Nanobody mutations against a Sutterellaceae antidote protein

The target is a putative addiction module antidote protein from Sutterellaceae.

Target sequence: MQESAQAIQEQASDSAPSEALESEGASRLYLAACFFEDKGDGRLIKQALNKIAKAKGISGVARASGLTRAGLYKALSDEGDPKLSTVLAIMKALDLTR

Starting nanobody, numbered sequentially: QVQLQESGGGLVQAGGSLRLSCAASGSIGTIDIMGWYRQAPGKQRELVAAIILRRIPVYANSVKGRFTISRDNAANTVYLQMNSLKPEDTAVYYCNVVADQGEGGLGSYWGQGTQVTVSS

Computed backbone of the complex, before any changes:
């Protein structure tokens, strides 16, 4: 029985202390902390989603969230004030709502 | 390129203590998370403790009250003080660093692991 547990633990990066070995847990932990620390203006949440989206690939995240690349950048910029529905679409595209 | 240097593992009797350390060096960017995961034989890797946003400690329920995580921000070093060790704590402990790499976004880096063995 080849389980997801084996796939998860099979390979830490061998050639450097670590490369992007397993980012899903780190992204969820990071975002959760940003929700706790945010002052209520969403600034930390936008920054977190931006960093996670860059790591996963902006073009793919934009496509999966129903946004253009420019729209995604604008939504997550310091000046952006995205609607809640937009934030949720981005989080779903990043697999952060499950 | 990020290098992680782990130390402090070993063999200890139940009830004993160990202190793990992990120093990060190289082209790190901004470190957002430093912490420790562990993996026992036949088990999934699990979070033990982490410091998030350079100041917020998080612990697995199984280690609360026994383990203390701390960080030296100037040295980019995280420590795990493990007290009241139990045989169930036996595992390979991995340092994990999550850092903002600018255009590349968040990167996750892992140490090679250090064995902690707690004998009855």
């Amino acid at each position: 029985m080849q389980e997801s547990a084996q796939a998860i633990q099979e390979q830490a990066s061998d050639s450097a202390p670590s490369e992007a070995l397993e980012s899903e847990g780190a992204s969820r932990l990071y975002l959760a902390a940003c929700f706790f620390e945010d002052k209520g203006d969403g600034r930390l949440i936008k920054q977190a989603l931006n960093k996670i989206a860059k790591a996963k690939g902006i073009s793919g995240v934009a496509r999966a969230s129903g946004l253009t690349r420019a729209g995604l950048y604008k939504a997550l910029s310091d000046e952006g004030d995205p609607k809640l529905s937009t934030v949720l679409a981005i989080m779903k595209a990043l697999d952060l709502t499950r | 390129q990020v290098q992680l240097q782990e130390s402090g593992g070993g063999l200890v009797q139940a009830g004993g203590s160990l202190r793990l350390s992990c120093a990060a060096s190289g082209s790190i960017g901004t470190i957002d998370i430093m912490g420790w995961y562990r993996q026992a034989p036949g088990k999934q890797r699990e979070l033990v403790a982490a410091i998030i946003l350079r100041r917020i400690p998080v612990y697995a329920n199984s280690v609360k009250g026994r383990f203390t995580i701390s960080r030296d921000n100037a040295a980019n070093t995280v420590y795990l003080q493990m007290n009241s060790l139990k045989p169930e704590d036996t595992a390979v402990y991995y340092c994990n660093v999550v850092a903002d790499q600018g255009e590349g976004g968040l990167g996750s880096y892992w140490g090679q692991g250090t064995q902690v063995t707690v004998s009855s």

All structures and mutation effects here come from computer prediction, and none has been measured.

1. Q: What does D32E, in the binder's CDR1, do to the starting design? A: Predicted affinity increases, and this variant becomes the current lead. Like the aspartate before it, E32 rests against target Y30 and forms a salt bridge with target K51. The pose shifts, so the extra methylene may let the same charge pair form in a more comfortable geometry.

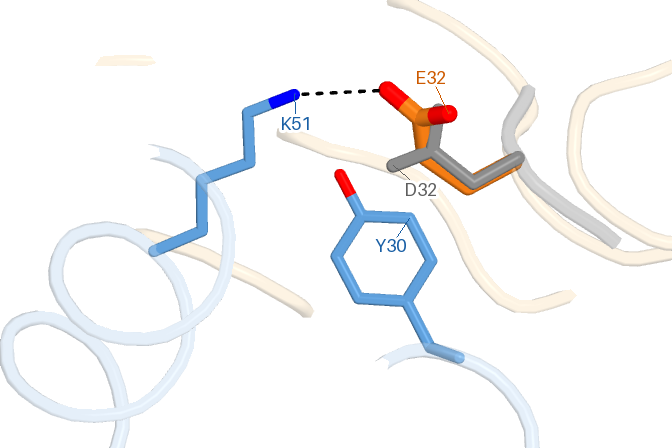
D32E beside target Y30 and K51, with the old side chain gray, the new one orange and target residues blue. Each close-up shows one of several predicted models, with close polar atoms joined by dashes; the text follows the consensus of the predictions, so the two can differ.

2. Q: How does the current lead respond to E32W? A: Predicted affinity decreases sharply, so E32 stays. The model cannot place this variant reliably, leaving no new contacts to read. Tryptophan cannot replace the salt bridge to target K51, and its large ring may fit poorly beside target Y30.

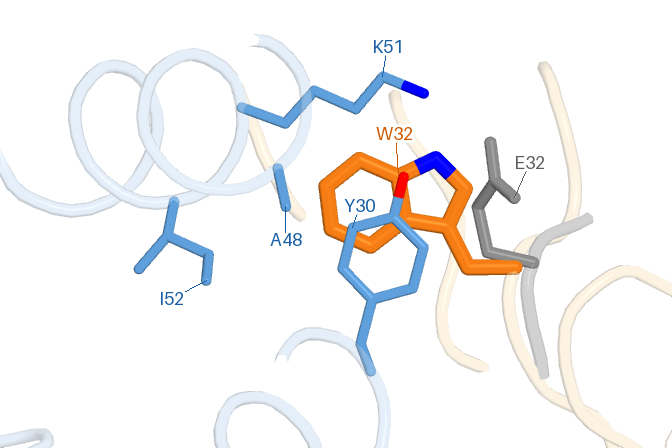
E32W laid onto the earlier pose, with target Y30, A48, K51 and I52.

3. Q: What happens with I33W, one position along CDR1? A: The variant shows a decrease in predicted affinity and is dropped. I33 lies against target Y30, whereas W33 meets target L29 in a shifted pose. Binder I52 picks up Y30 and binder R55 gains a salt bridge with target E37, but these do not compensate. The indole may be too bulky to sit where isoleucine does.

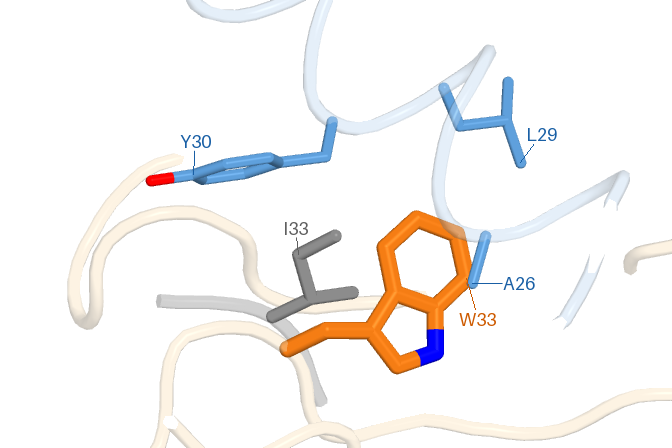
I33W with target A26, L29 and Y30.

4. Q: What is the effect of P57T in CDR2? A: Predicted affinity increases, and T57 joins E32 in the current lead. Neither proline nor threonine makes a lasting target contact here. Elsewhere, binder I33 now reaches target L29, and binder R55 pairs with target E37. Removing proline's backbone constraint may help the neighboring residues settle against the target helix.

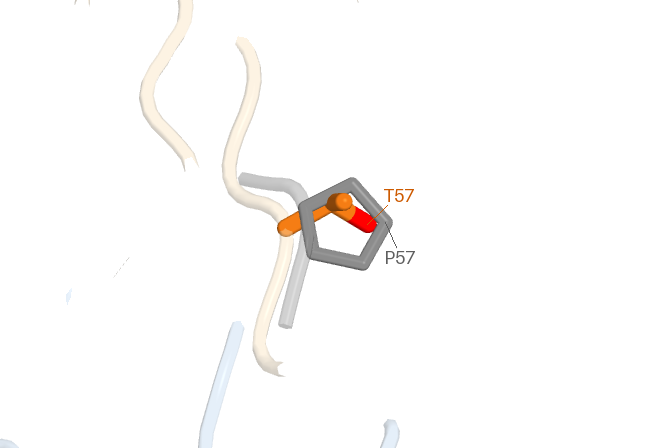
P57T, with the old binder laid onto the new pose and no target residue near enough to draw.

5. Q: How does E103D, in CDR3, fare? A: It decreases predicted affinity, and the current lead keeps E103. Either acid only grazes target K54, so the local contacts do not explain the result. The pose moves and binder I33 loses target L29, which suggests an indirect cost.

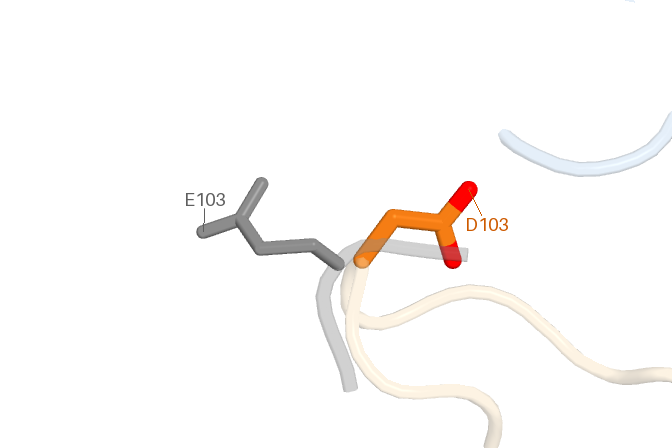
E103D, with the old binder laid onto the new pose and no target residue in range.

6. Q: What follows from I33V? A: Predicted affinity decreases, so I33 is retained. Isoleucine nestles against target L29 and Y30, but valine, one carbon smaller, only brushes Y30. The pose shifts, and a new contact between binder framework R45 and target E22 does not make up the loss. With tryptophan also disfavored, this site seems to suit a medium-sized hydrophobic side chain.

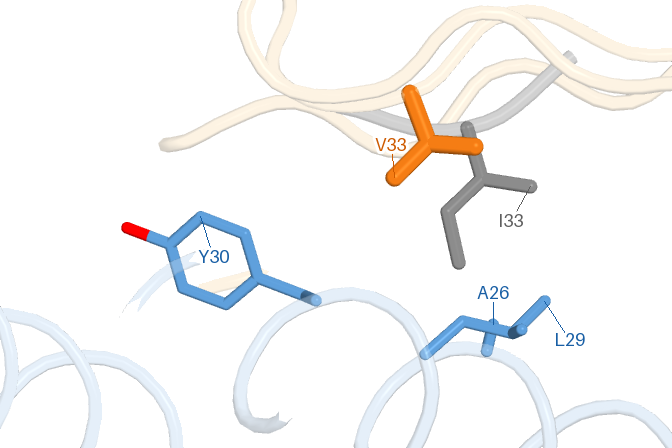
I33V with target A26, L29 and Y30.

7. Q: What does G104V do in CDR3? A: Predicted affinity is essentially unchanged, and the current lead stands. G104 lightly touches target K54 and A55. In a shifted pose, V104 forms a backbone-to-backbone hydrogen bond with A55. The new bond brings no net benefit, perhaps because the rearrangement has costs of its own.

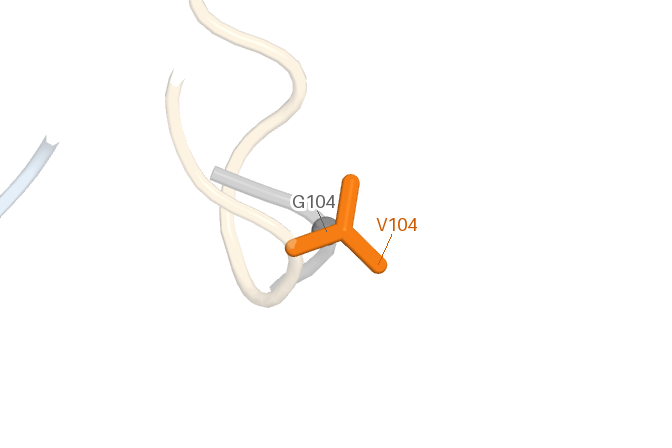
G104V, with the old binder laid onto the new pose and no target residue close enough to show.

8. Q: What about G102D, in the same loop? A: The result is a decrease in predicted affinity, so G102 stays. Glycine skims target K54, while aspartate holds no consistent contact in the altered pose. An acid near a lysine does not guarantee a salt bridge, and the loop may need glycine's small size or backbone freedom.

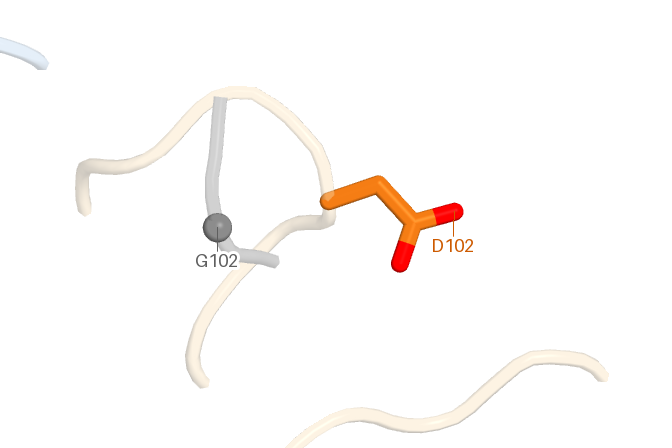
G102D, with the old binder laid onto the new pose and no target residue drawn.

9. Q: How does the binder respond to I52V in CDR2? A: Predicted affinity holds about level, and the mutation is not adopted. Although the pose shifts, valine sits against target L29 and A33 just as isoleucine does. This hydrophobic patch appears to tolerate the same trimming that is costly at binder position 33.

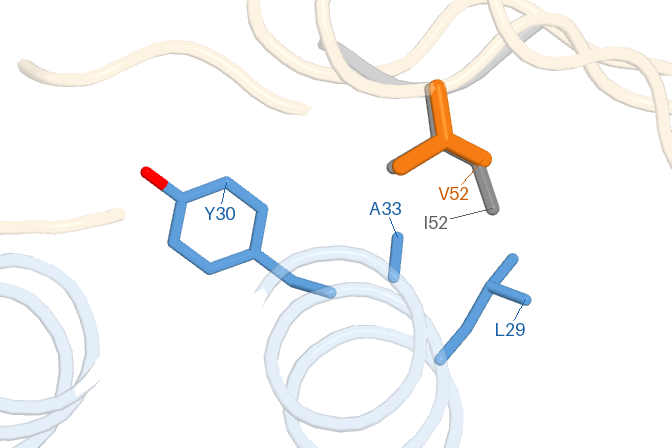
I52V, with the old binder laid onto the new pose, beside target L29, Y30 and A33.

10. Q: What do I52V, L53F and G102E do together? A: They decrease predicted affinity, and none is kept. V52 retains target A33 but loses L29, which binder V58 now contacts. F53 adds target C34 to leucine's contacts with Y30, A33 and E37, while E102 loses glycine's light touch on target K54. In the shifted pose, binder D100 no longer lies against target K51, and binder L106 loses its backbone hydrogen bond to that lysine. A looser hold on K51 may explain the decrease, but no single mutation can be blamed.

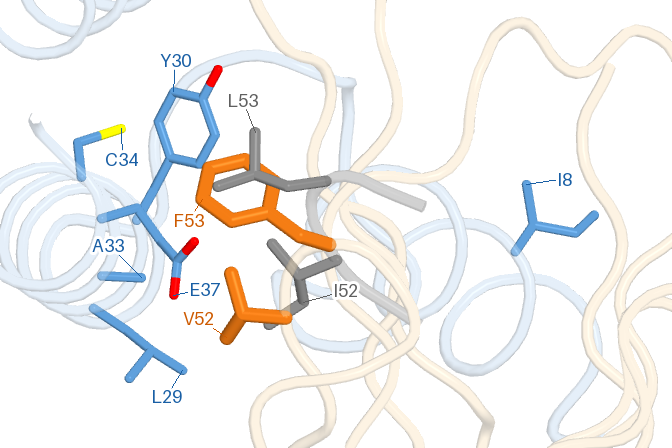
L53F and I52V with target I8, L29, Y30, A33, C34 and E37.

11. Q: What is the effect of L106I in CDR3? A: Predicted affinity decreases steeply, so L106 remains. Leucine fits against target Y30 and K51, and its backbone hydrogen-bonds to that of K51. With isoleucine, the model finds no dependable binding arrangement. The side chains are isomers, so shape is the likely cause: branching next to the backbone could disturb both the fit and the hydrogen bond.

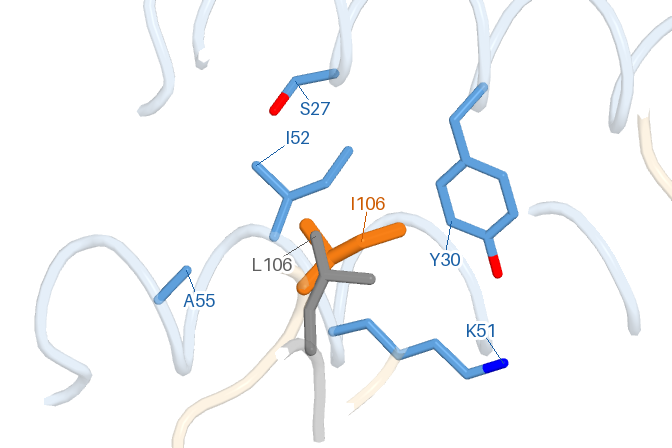
L106I with target S27, Y30, K51, I52 and A55.

12. Q: How does the combination E32G, V98L and G104N fare? A: There is a large decrease in predicted affinity, and the current lead is unchanged. The variant's position on the target is too uncertain to assign contacts. Glycine removes the side chain that engages target Y30 and K51, whereas V98 only grazes target A26, and G104 target K54 and A55. Losing E32 is a plausible cause, consistent with E32W, but this variant does not isolate it.

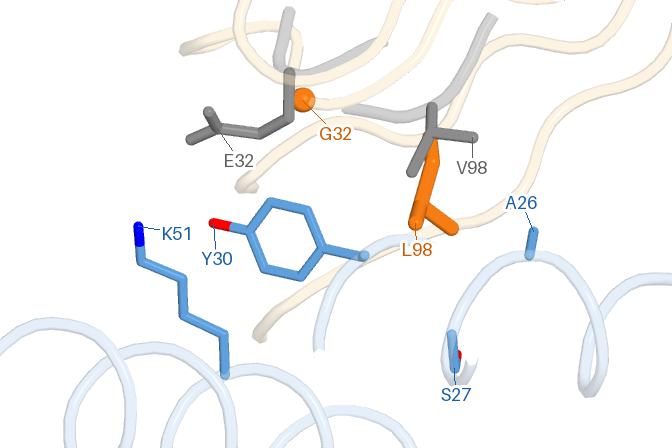
V98L and E32G with target A26, S27, Y30 and K51.

13. Q: What happens with G107Q in CDR3? A: Predicted affinity increases, and the current lead now carries E32, T57 and Q107. Glycine has no persistent target contact, and glutamine just reaches target A55 as the pose shifts. So faint a contact hardly explains the gain. Replacing a flexible glycine may steady the loop next to binder L106.

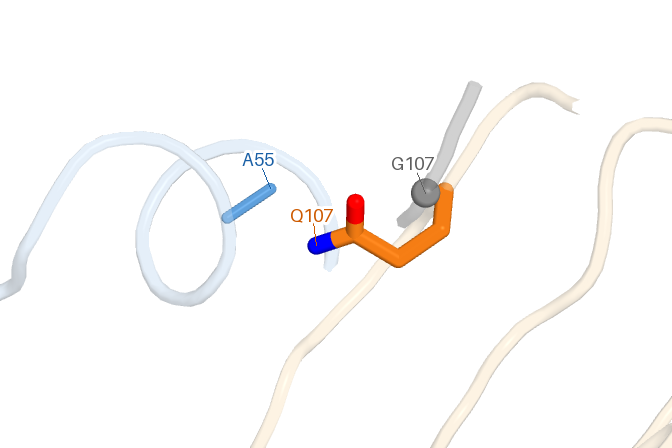
G107Q beside target A55.

14. Q: What do T57L, Y59W and D100Q do together? A: They decrease predicted affinity greatly and are all discarded. The pose shifts, position 57 stays clear of the target, and W59 loses tyrosine's marginal contact with target Q2. Q100 still lies against target K51, but its neutral amide cannot form aspartate's salt bridge. That is the clearest chemical loss, though the two CDR2 mutations may contribute.

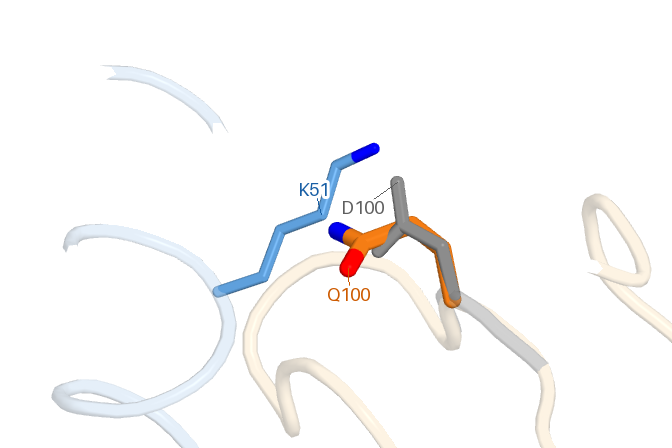
D100Q, with the old binder laid onto the new pose, beside target K51.

15. Q: What does E103D do now that the current lead contains Q107? A: Predicted affinity barely changes, and E103 stays. Both acids again make only glancing contact with target K54, but this time the pose holds. The contrast with variant 5 suggests that this mutation's effect depends on the rest of the loop.

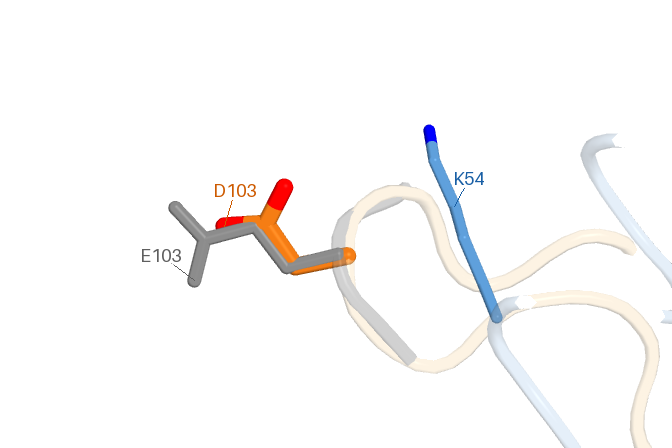
E103D beside target K54.

16. Q: How do Q101E, E103D and G104V act in combination? A: Predicted affinity increases, and all three enter the current lead. Position 101 still lacks a stable target contact, D103 still brushes target K54, and V104 skims K54 and A55 as glycine does. The pose shifts, with binder I52 gaining target Y30 and binder I33 losing target L29. Added negative charge may suit the target's lysines, but the contacts offer no clear explanation. E103D and G104V give no gain singly and Q101E is never tested alone, so the credit belongs to the set.

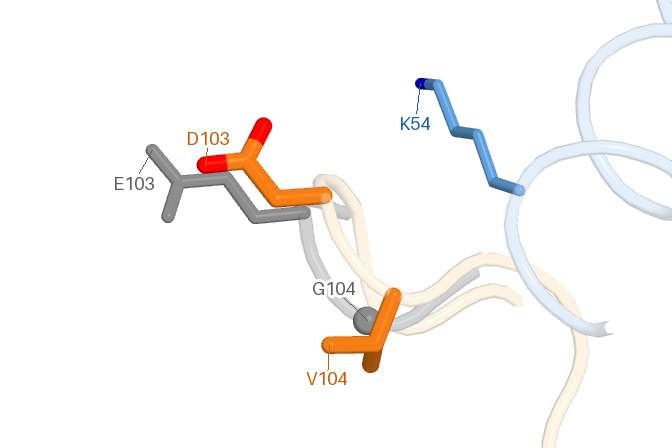
G104V and E103D, with the old binder laid onto the new pose, beside target K54.

17. Q: What is the effect of L53V in CDR2? A: Predicted affinity decreases, so L53 is kept. Leucine spans target Y30, A33, C34 and E37 along the helix, while valine retains only Y30 in a shifted pose. The shorter side chain probably cannot cover this surface.

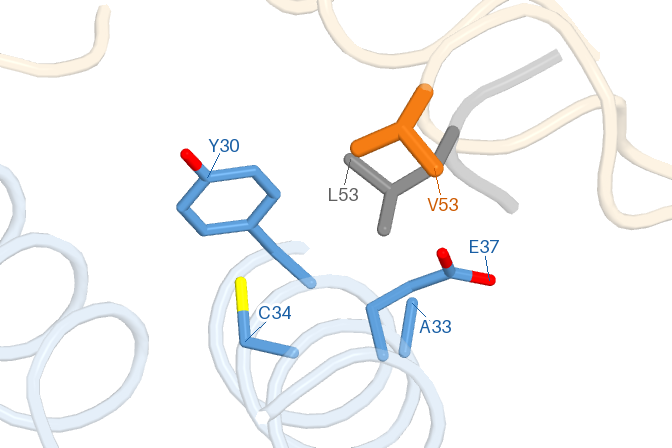
L53V with target Y30, A33, C34 and E37.

The best design overall is variant 16, carrying D32E, P57T, Q101E, E103D, G104V and G107Q. Its predicted affinity is far higher than the starting design's, and its modelled interface has moderate confidence.

Final sequence: QVQLQESGGGLVQAGGSLRLSCAASGSIGTIEIMGWYRQAPGKQRELVAAIILRRITVYANSVKGRFTISRDNAANTVYLQMNSLKPEDTAVYYCNVVADEGDVGLQSYWGQGTQVTVSS

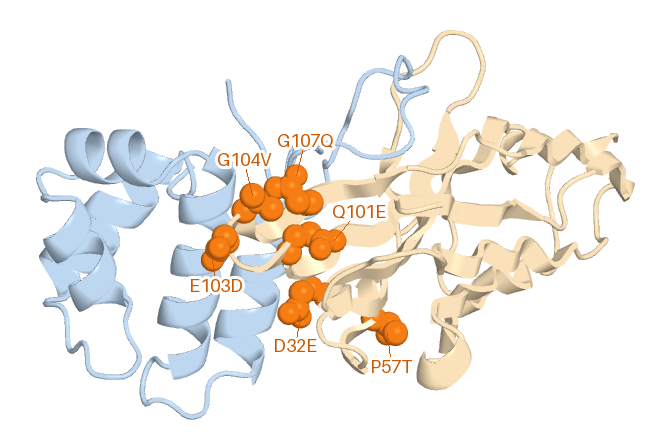
The whole final complex, with the target pale blue, the binder pale orange and the side chains that differ from the start as orange spheres.

The predictions favor hydrophobic cover for the target helix around L29, Y30 and A33, supplied by the binder's isoleucine at 33, isoleucine or valine at 52, and leucine at 53. Binder I56 extends this cover to target F36 and E37, and binder R55 supplies a positive partner for E37. At target K51, they favor acids at binder positions 32, preferably glutamate, and 100, together with L106, which contacts both Y30 and K51. Binder G102 hydrogen-bonds through its backbone to target K54, while binder S108 and Y109 meet the target loop at E19 and S18, respectively. Threonine at 57 and glutamine at 107 are also favored, probably for their effect on loop shape.

The predictions disfavor tryptophan at binder 32 or 33, valine at 33 or 53, aspartate at 102 and especially isoleucine at 106. Every variant that removes an acid paired with target K51 shows a large decrease in predicted affinity, so those charges are best preserved.